The target is a probable inosine/xanthosine triphosphatase from Archaea, and the sequence shown may be just one domain of it.

Target: MRVAVGSTNPTKVKAVEEIMREFYGDVEVIAVEVDSEVGDQPIGLEKTIEGAINRAKKALKKGNADLGVGIEAGLYKVPYSITGYMDIQFCAIVDREGKITLGHGPGFEYPPYAVERVLREGVEVALPMSELSGDRELKKTIGAIGFLTRGKLLRKELNKLAVLMAMIPRINEELYFGR

The binder is a minibinder of 65 residues.

Starting design: QFNLTESEAETVLAAAQKRAMELIPLAMESPEPGTMTPEQDRDWRFLMRLIGRLVKYLYDMRKAR

Here is the predicted structure of the unmutated complex.
Amino acid sequence: MRVAVGSTNPTKVKAVEEIMREFYGDVEVIAVEVDSEVGDQPIGLEKTIEGAINRAKKALKKGNADLGVGIEAGLYKVPYSITGYMDIQFCAIVDREGKITLGHGPGFEYPPYAVERVLREGVEVALPMSELSGDRELKKTIGAIGFLTRGKLLRKELNKLAVLMAMIPRINEELYFGR
Amino acid sequence: QFNLTESEAETVLAAAQKRAMELIPLAMESPEPGTMTPEQDRDWRFLMRLIGRLVKYLYDMRKAR
């Protein structure tokens, strides 16, 4: 079995690899560079999901794989939150039959400084988070989540949860698809 | 309120960030990962306040030019 990940980011690729090996055992996981077509900082749930699906479909095709996996981070509107927005990591998994399964990791808020920079200037949220942490490669290491949680939850583990959620229908096919 | 040059603010910010980032591996090594001692928590809170203010200070200074 071959699984293609629509990203070269180590935290995304490793998260997919770990989850897929837990359920499928001997699996080849490959990273494929793709364009999400929604930009580097999706704003809105629809844009974030679209980016994840685009990455999964492109990875499936370009990697000539059995499964394509896309993970997309974005901001979505949450009433009564401090900033009005939360981060979400969406995962899409697409198979050769064109079946799509979706899931996401836990949501959290960024500091107001970071959200304001995104909304005012259109920058990726990783930029103001790197300014706060002093780590220019934050999204490839512990992630904003690792910084903000003081190491309780790291970026890879956040991505693993999103992948696990998207796997739920595929490990329960009898309930979801009538098999 | 800061009365620092850009270079002085960058120097203090870098030092504060280095100290903050050093606390994370220590917390990850605790019996309950991500947990800080009361002293580490006090230091972390001070560093976050300092970092947040310096990042904003530098941003505002650079925008005014």
């Amino acid at each position: 079995m071959r699984v293609a990940v629509g990203s070269t980011n180590p935290t995304k690729v490793k998260a997919v690899e770990e989850i897929m090996r837990e359920f499928y055992g001997d699996v080849e996981v490959i990273a494929v560079e793709v364009d999400s077509e929604v930009g580097d900082q999706p704003i809105g749930l629809e844009k974030t999901i679209e980016g994840a699906i685009n990455r999964a479909k492109k990875a499936l095709k370009k990697g000539n794989a059995d499964l394509g996996v896309g993970i997309e981070a974005g901001l979505y509107k949450v009433p009564y939150s401090i900033t009005g927005y939360m981060d979400i990591q969406f995962c899409a998994i697409v198979d050769r039959e064109g079946k799509i399964t979706l899931g996401h990791g836990p949501g959290f808020e960024y500091p107001p400084y970071a959200v304001e920079r995104v909304l005012r200037e259109g920058v990726e949220v990783a930029l103001p988070m790197s300014e706060l942490s002093g780590d220019r490669e934050l999204k490839k290491t512990i992630g904003a989540i690792g910084f903000l949680t003081r190491g309780k939850l790291l970026r890879k583990e956040l991505n693993k949860l999103a992948v696990l959620m998207a796997m739920i229908p595929r490990i329960n096919e009898e309930l979801y698809f009538g098999r | 309120q800061f009365n620092l040059t850009e270079s002085e603010a960058e120097t203090v910010l870098a030092a504060a960030q280095k100290r903050a980032m050093e606390l994370i591996p220590l917390a990850m090594e605790s019996p309950e990962p991500g947990t800080m001692t009361p002293e580490q928590d006090r230091d972390w809170r001070f560093l976050m306040r300092l970092i947040g203010r310096l990042v904003k200070y530098l941003y505002d200074m650079r925008k005014a030019r």

The site combines helical target residues, including Y113, E121, L132 and F147, with a loop carrying R150, G151 and K152. The binder meets it with two helices and the loop between them. Every structure and binding outcome here comes from prediction, and nothing has been measured. Each variant is built on and compared with the best design so far, called the template.

## Variant 1: positions 17 and 33

What happens with Q17Y/P33Q, in the binder's first helix and its loop?

Result: The variant ranks far worse. In the template, Q17 hydrogen-bonds to the backbone of target E131 and lies against S133 and G134, while P33 only grazes target K152. The variant has no reliable pose. A bulky tyrosine may fit poorly where a slender amide reaches the backbone, but either mutation could be responsible.

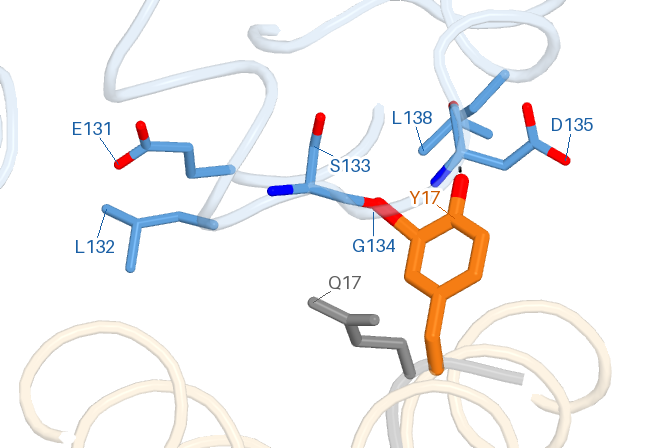
Q17Y near target E131, S133 and G134, with the old side chain gray, the new one orange and target residues blue. The close-ups each come from a single predicted structure, whose polar contacts are dashed; the text counts only contacts that most of the models share.

## Variant 2: position 59

What does Y59S do in the second helix?

Result: It is predicted to weaken binding. Binder Y59 rests against target R117 and E121 and hydrogen-bonds to E121. Serine loses these contacts and merely brushes target Y113. It still has a hydroxyl, so the ring's reach and packing surface probably matter.

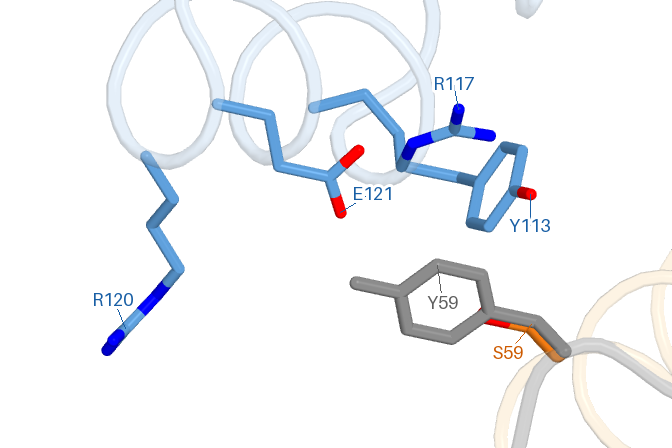
Y59S with target Y113, R117 and E121.

## Variant 3: positions 24 and 51

How does I24R/I51V, with a mutation in each helix, compare?

Result: The modelled interface deteriorates. Binder I24 sits against target F147 and R150, and I51 against target L132. Arginine would bring positive charge near R150, and valine would shorten a hydrophobic contact. Both are plausible costs, though the variant's pose is too uncertain to confirm either.

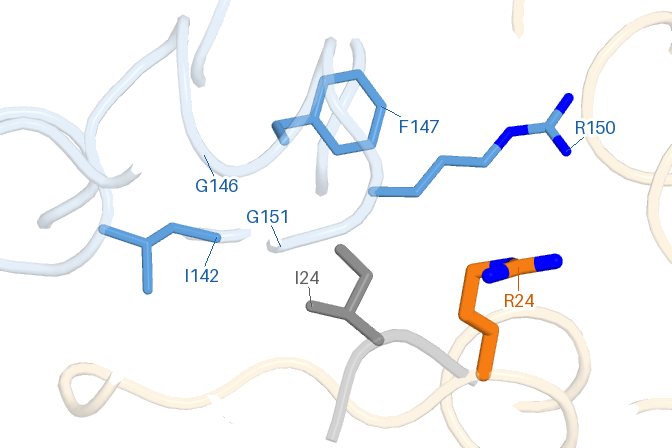
I24R with target F147 and R150.

## Variant 4: positions 21, 28 and 55

What comes of the hydrophobic swaps M21L/M28I/V55I?

Result: This variant ranks worse. In the template, M21 touches target F147, M28 covers G151, and V55 nestles among Y113, E131 and L132. The variant cannot be placed with confidence. Exchanging flexible methionines for branched side chains and enlarging valine alters shape, so hydrophobicity alone seems insufficient.

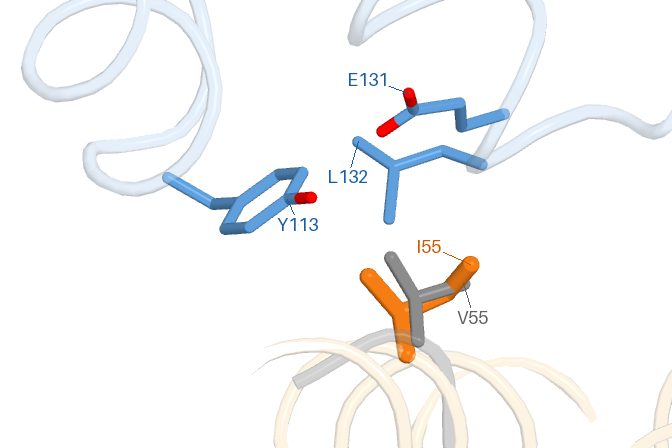
V55I with target Y113, E131 and L132.

## Variant 5: positions 21 and 48

How do the helices respond to M21F/M48L?

Result: Binding is predicted to weaken. Both binder methionines lean on target F147, and no dependable pose emerges once they are replaced. A rigid ring and a branched leucine may fit less easily around it, but their effects cannot be separated.

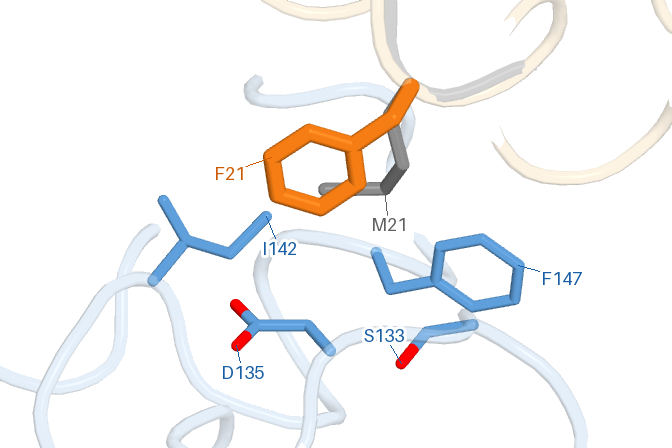
M21F with target S133, I142 and F147.

## Variant 6: positions 33 and 45

What follows from P33R/R45L, in the loop and second helix?

Result: The modelled interface improves, and this variant becomes the template. Where proline only skimmed target K152, R33 hydrogen-bonds to the backbone of G151 and K152 and forms a salt bridge with E157. Arginine's long, positive side chain is well suited to backbone oxygens and acids.

Meanwhile, binder R45 had held a like charge close to target R150. L45 removes that charge and makes only faint contact. The gain could come from new attraction, relieved repulsion or both.

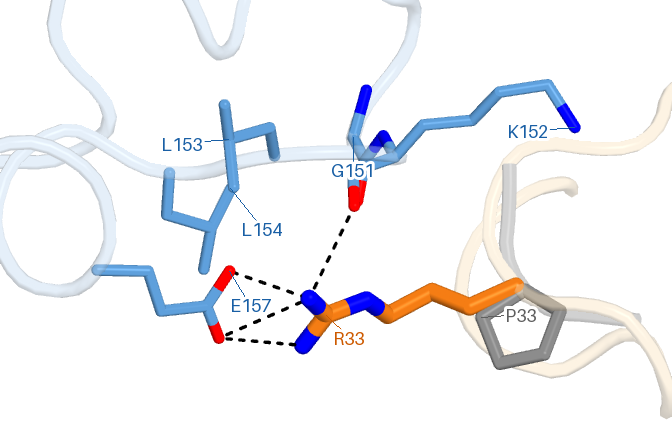
P33R with target G151, K152 and E157.

## Variant 7: position 21

What is the effect of M21N in the first helix?

Result: It is predicted to strengthen binding and is carried forward. The binder trades methionine's packing on target F147 for a hydrogen bond from N21 to the backbone of S133. This mutation stands alone, so the gain belongs to it. A small amide apparently suits this spot, offering a bond that the side chains of methionine, leucine and phenylalanine cannot make.

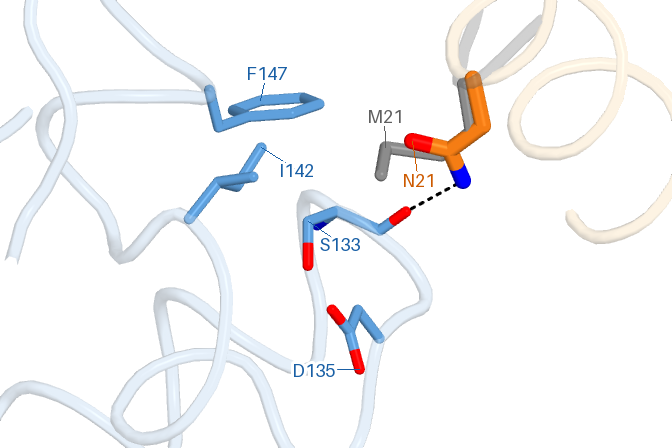
M21N with target S133 and F147.

## Variant 8: positions 25, 44 and 56

How does P25A/W44Q/K56E, spread over both helices, fare?

Result: It ranks better, and all three mutations join the template. Binder position 25 has no lasting target contact before or after. Q44 keeps tryptophan's contact with target R150 but gives up F147, and E56 lies against target Y113 as lysine did.

The binder's loop contacts also shift. R33 now rests on target L154, and a hydrogen bond to K152 comes from the backbone of G34 instead of from T35. Removing proline may steady the first helix, but the contacts do not reveal which mutation helps.

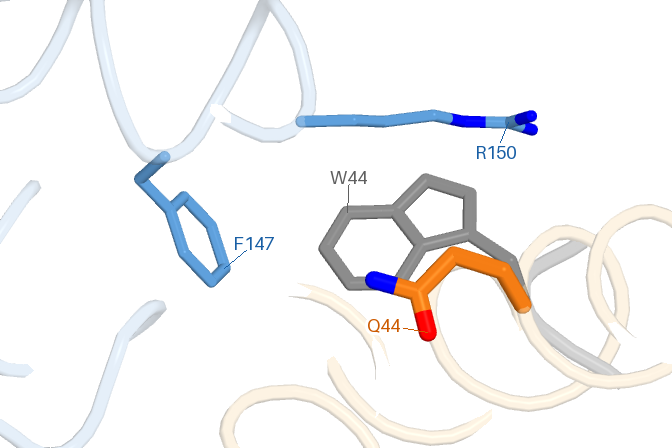
W44Q with target F147 and R150.

## Variant 9: positions 27, 33 and 51

What happens when A27Q/R33L/I51R changes both helices and the loop?

Result: The modelled interface deteriorates sharply. No trustworthy pose is found. Leucine cannot supply R33's side-chain hydrogen bonds or its salt bridge with target E157, and R51 would set a charge against hydrophobic target L132. Binder A27 has only marginal contact with target R150, so the role of glutamine there is unclear.

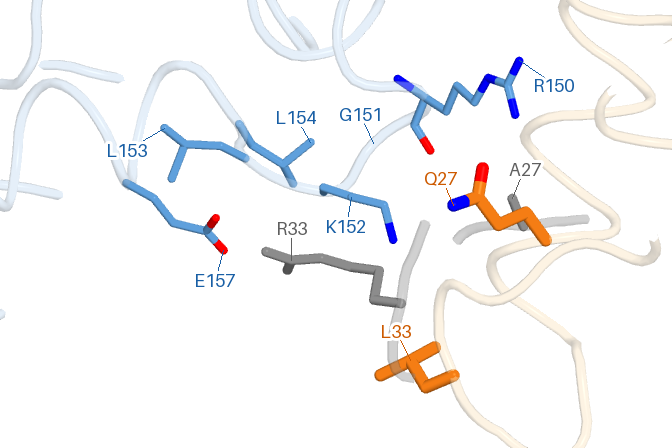
R33L and A27Q, laid onto the template's pose, with target R150, G151, K152 and E157.

## Variant 10: positions 35, 41 and 55

What does T35V/D41E/V55E do to the loop and second helix?

Result: It is predicted to weaken binding greatly. In the template, T35 just reaches target K152, D41 forms a salt bridge with R150, and V55 fits against Y113, E131 and L132. The variant's placement is uncertain. E55 is a reasonable suspect, since it would put an acid beside target E131 and in a partly hydrophobic patch. The longer E41 might also misalign the salt bridge.

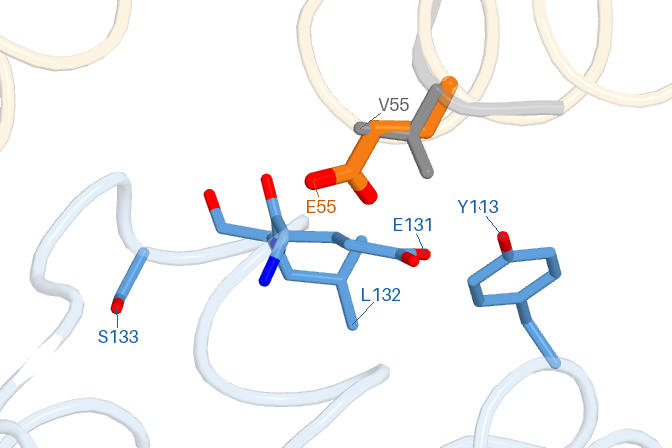
V55E, laid onto the template's pose, with target Y113, E131 and L132.

## Variant 11: positions 28, 33 and 48

Where does M28L/R33Y/M48I stand against the template?

Result: It ranks far worse. Binder Y33 still touches target L154, but arginine's bonds to G151, K152 and E157 are gone. L28 keeps target G151 and L154 while losing I142, which M28 reaches in the template, and I48 stays on F147.

Binder I24 picks up target I142, and the backbone of D41 gains a hydrogen bond to R150, yet these do not compensate. Losing R33's polar contacts is the likeliest cost, although the other mutations may contribute.

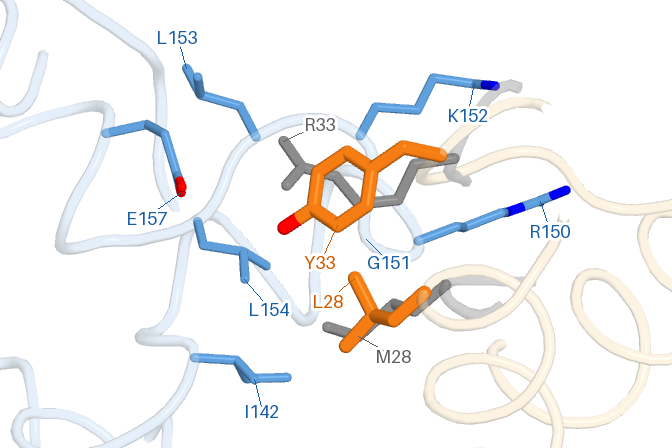
R33Y and M28L with target I142, G151, K152, L154 and E157.

## Variant 12: position 33

What does the charge reversal R33D do in the loop?

Result: Predicted binding weakens markedly. Binder D33 manages only a hydrogen bond from its backbone to target K152, losing the contacts with G151, L154 and E157. Aspartate is short and carries the same charge as E157. With nothing else changed, this is the clearest evidence that the template depends on arginine here.

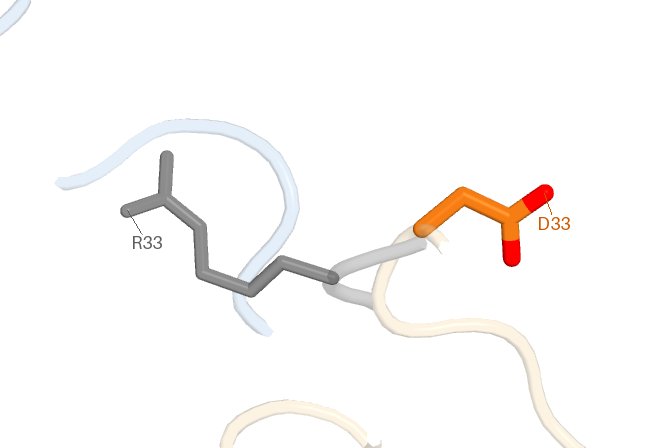
R33D, with the old binder laid onto the new pose and no target residue close enough to be drawn.

## Variant 13: positions 33 and 48

How does the binder fare with the smaller residues of R33G/M48A?

Result: The variant ranks much worse. It has no convincing pose. Glycine removes the side chain that reaches target G151, K152, L154 and E157, and alanine removes most of the one that meets F147. Both losses may count.

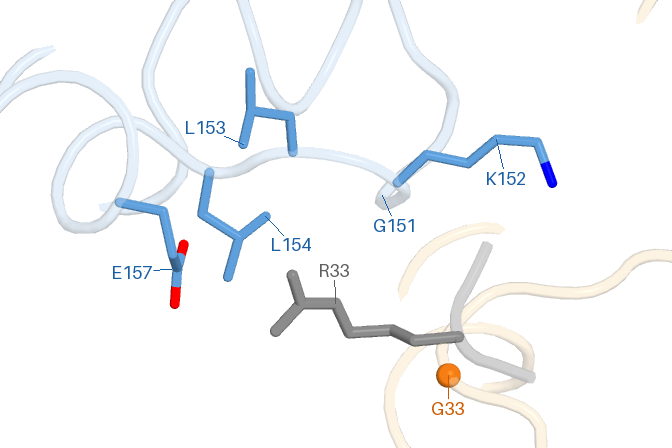
R33G with target G151, K152, L154 and E157.

## Variant 14: positions 33 and 36

What comes of R33E/M36K, both in the loop?

Result: The modelled interface deteriorates severely. The pose is unreliable, but the template suggests two charge conflicts. Binder E33 would face target E157, and K36 would bring positive charge to where methionine rests on target R150.

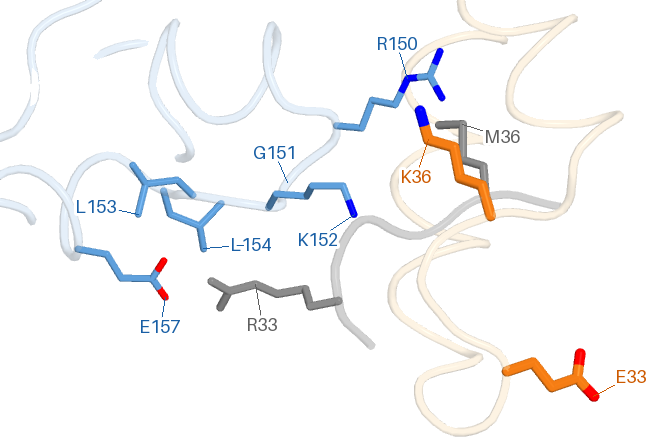
R33E and M36K, laid onto the template's pose, with target R150, K152 and E157.

## Variant 15: positions 27, 45 and 59

What is the effect of A27W/L45W/Y59E across the two helices?

Result: It ranks far below the template. Binder A27 and L45 both lie at the fringe of target R150, where tryptophans might crowd the interface. Y59 spans target Y113, R117 and E121, and glutamate would replace its hydrogen bond to E121 with a like charge. Without a firm pose, these remain inferences.

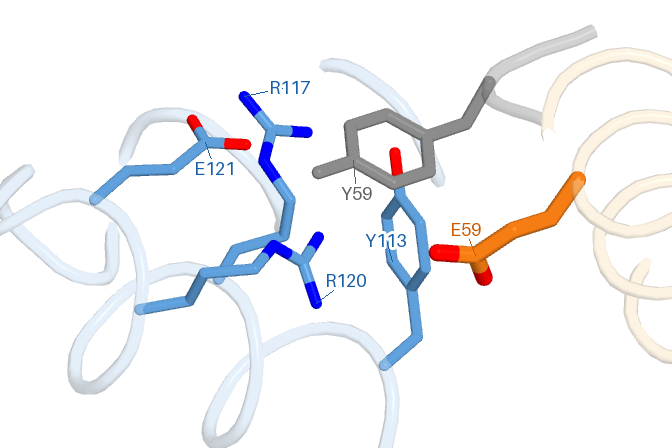
Y59E with target Y113, R117 and E121.

## What the target wants

The best design is variant 8, which carries M21N/P25A/P33R/W44Q/R45L/K56E. It ranks far better than the start, and its interface is predicted with confidence.

Final design: QFNLTESEAETVLAAAQKRANELIALAMESPERGTMTPEQDRDQLFLMRLIGRLVEYLYDMRKAR

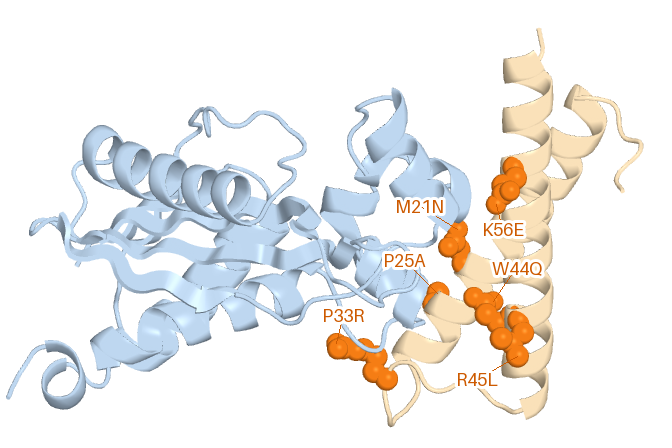
The whole final complex, with the target pale blue, the binder pale orange and side chains that differ from the start as orange spheres.

The predictions favor arginine at binder position 33, reaching target E157 and the backbone of G151 and K152. They also favor a small amide at 21 for the backbone of target S133, and tyrosine at 59 for its packing and its hydrogen bond to E121. Single mutations support each of these choices.

The remaining preferences are less certain, because those positions change only in combination. The best design keeps Q17 on the backbone of target E131 and L132, and surrounds target R150 with acidic D41 and uncharged M36 and Q44. Its hydrophobic contacts come from binder I24 and M48 on F147, M28 on I142 and L154, and I51 and V55 on L132.

The predictions argue against shortening Y59 or replacing R33, and they suggest avoiding positive charge near target R150 and acids facing E121, E131 or E157. Even conservative swaps among the hydrophobic contacts deserve caution, since shape appears to matter along with chemistry.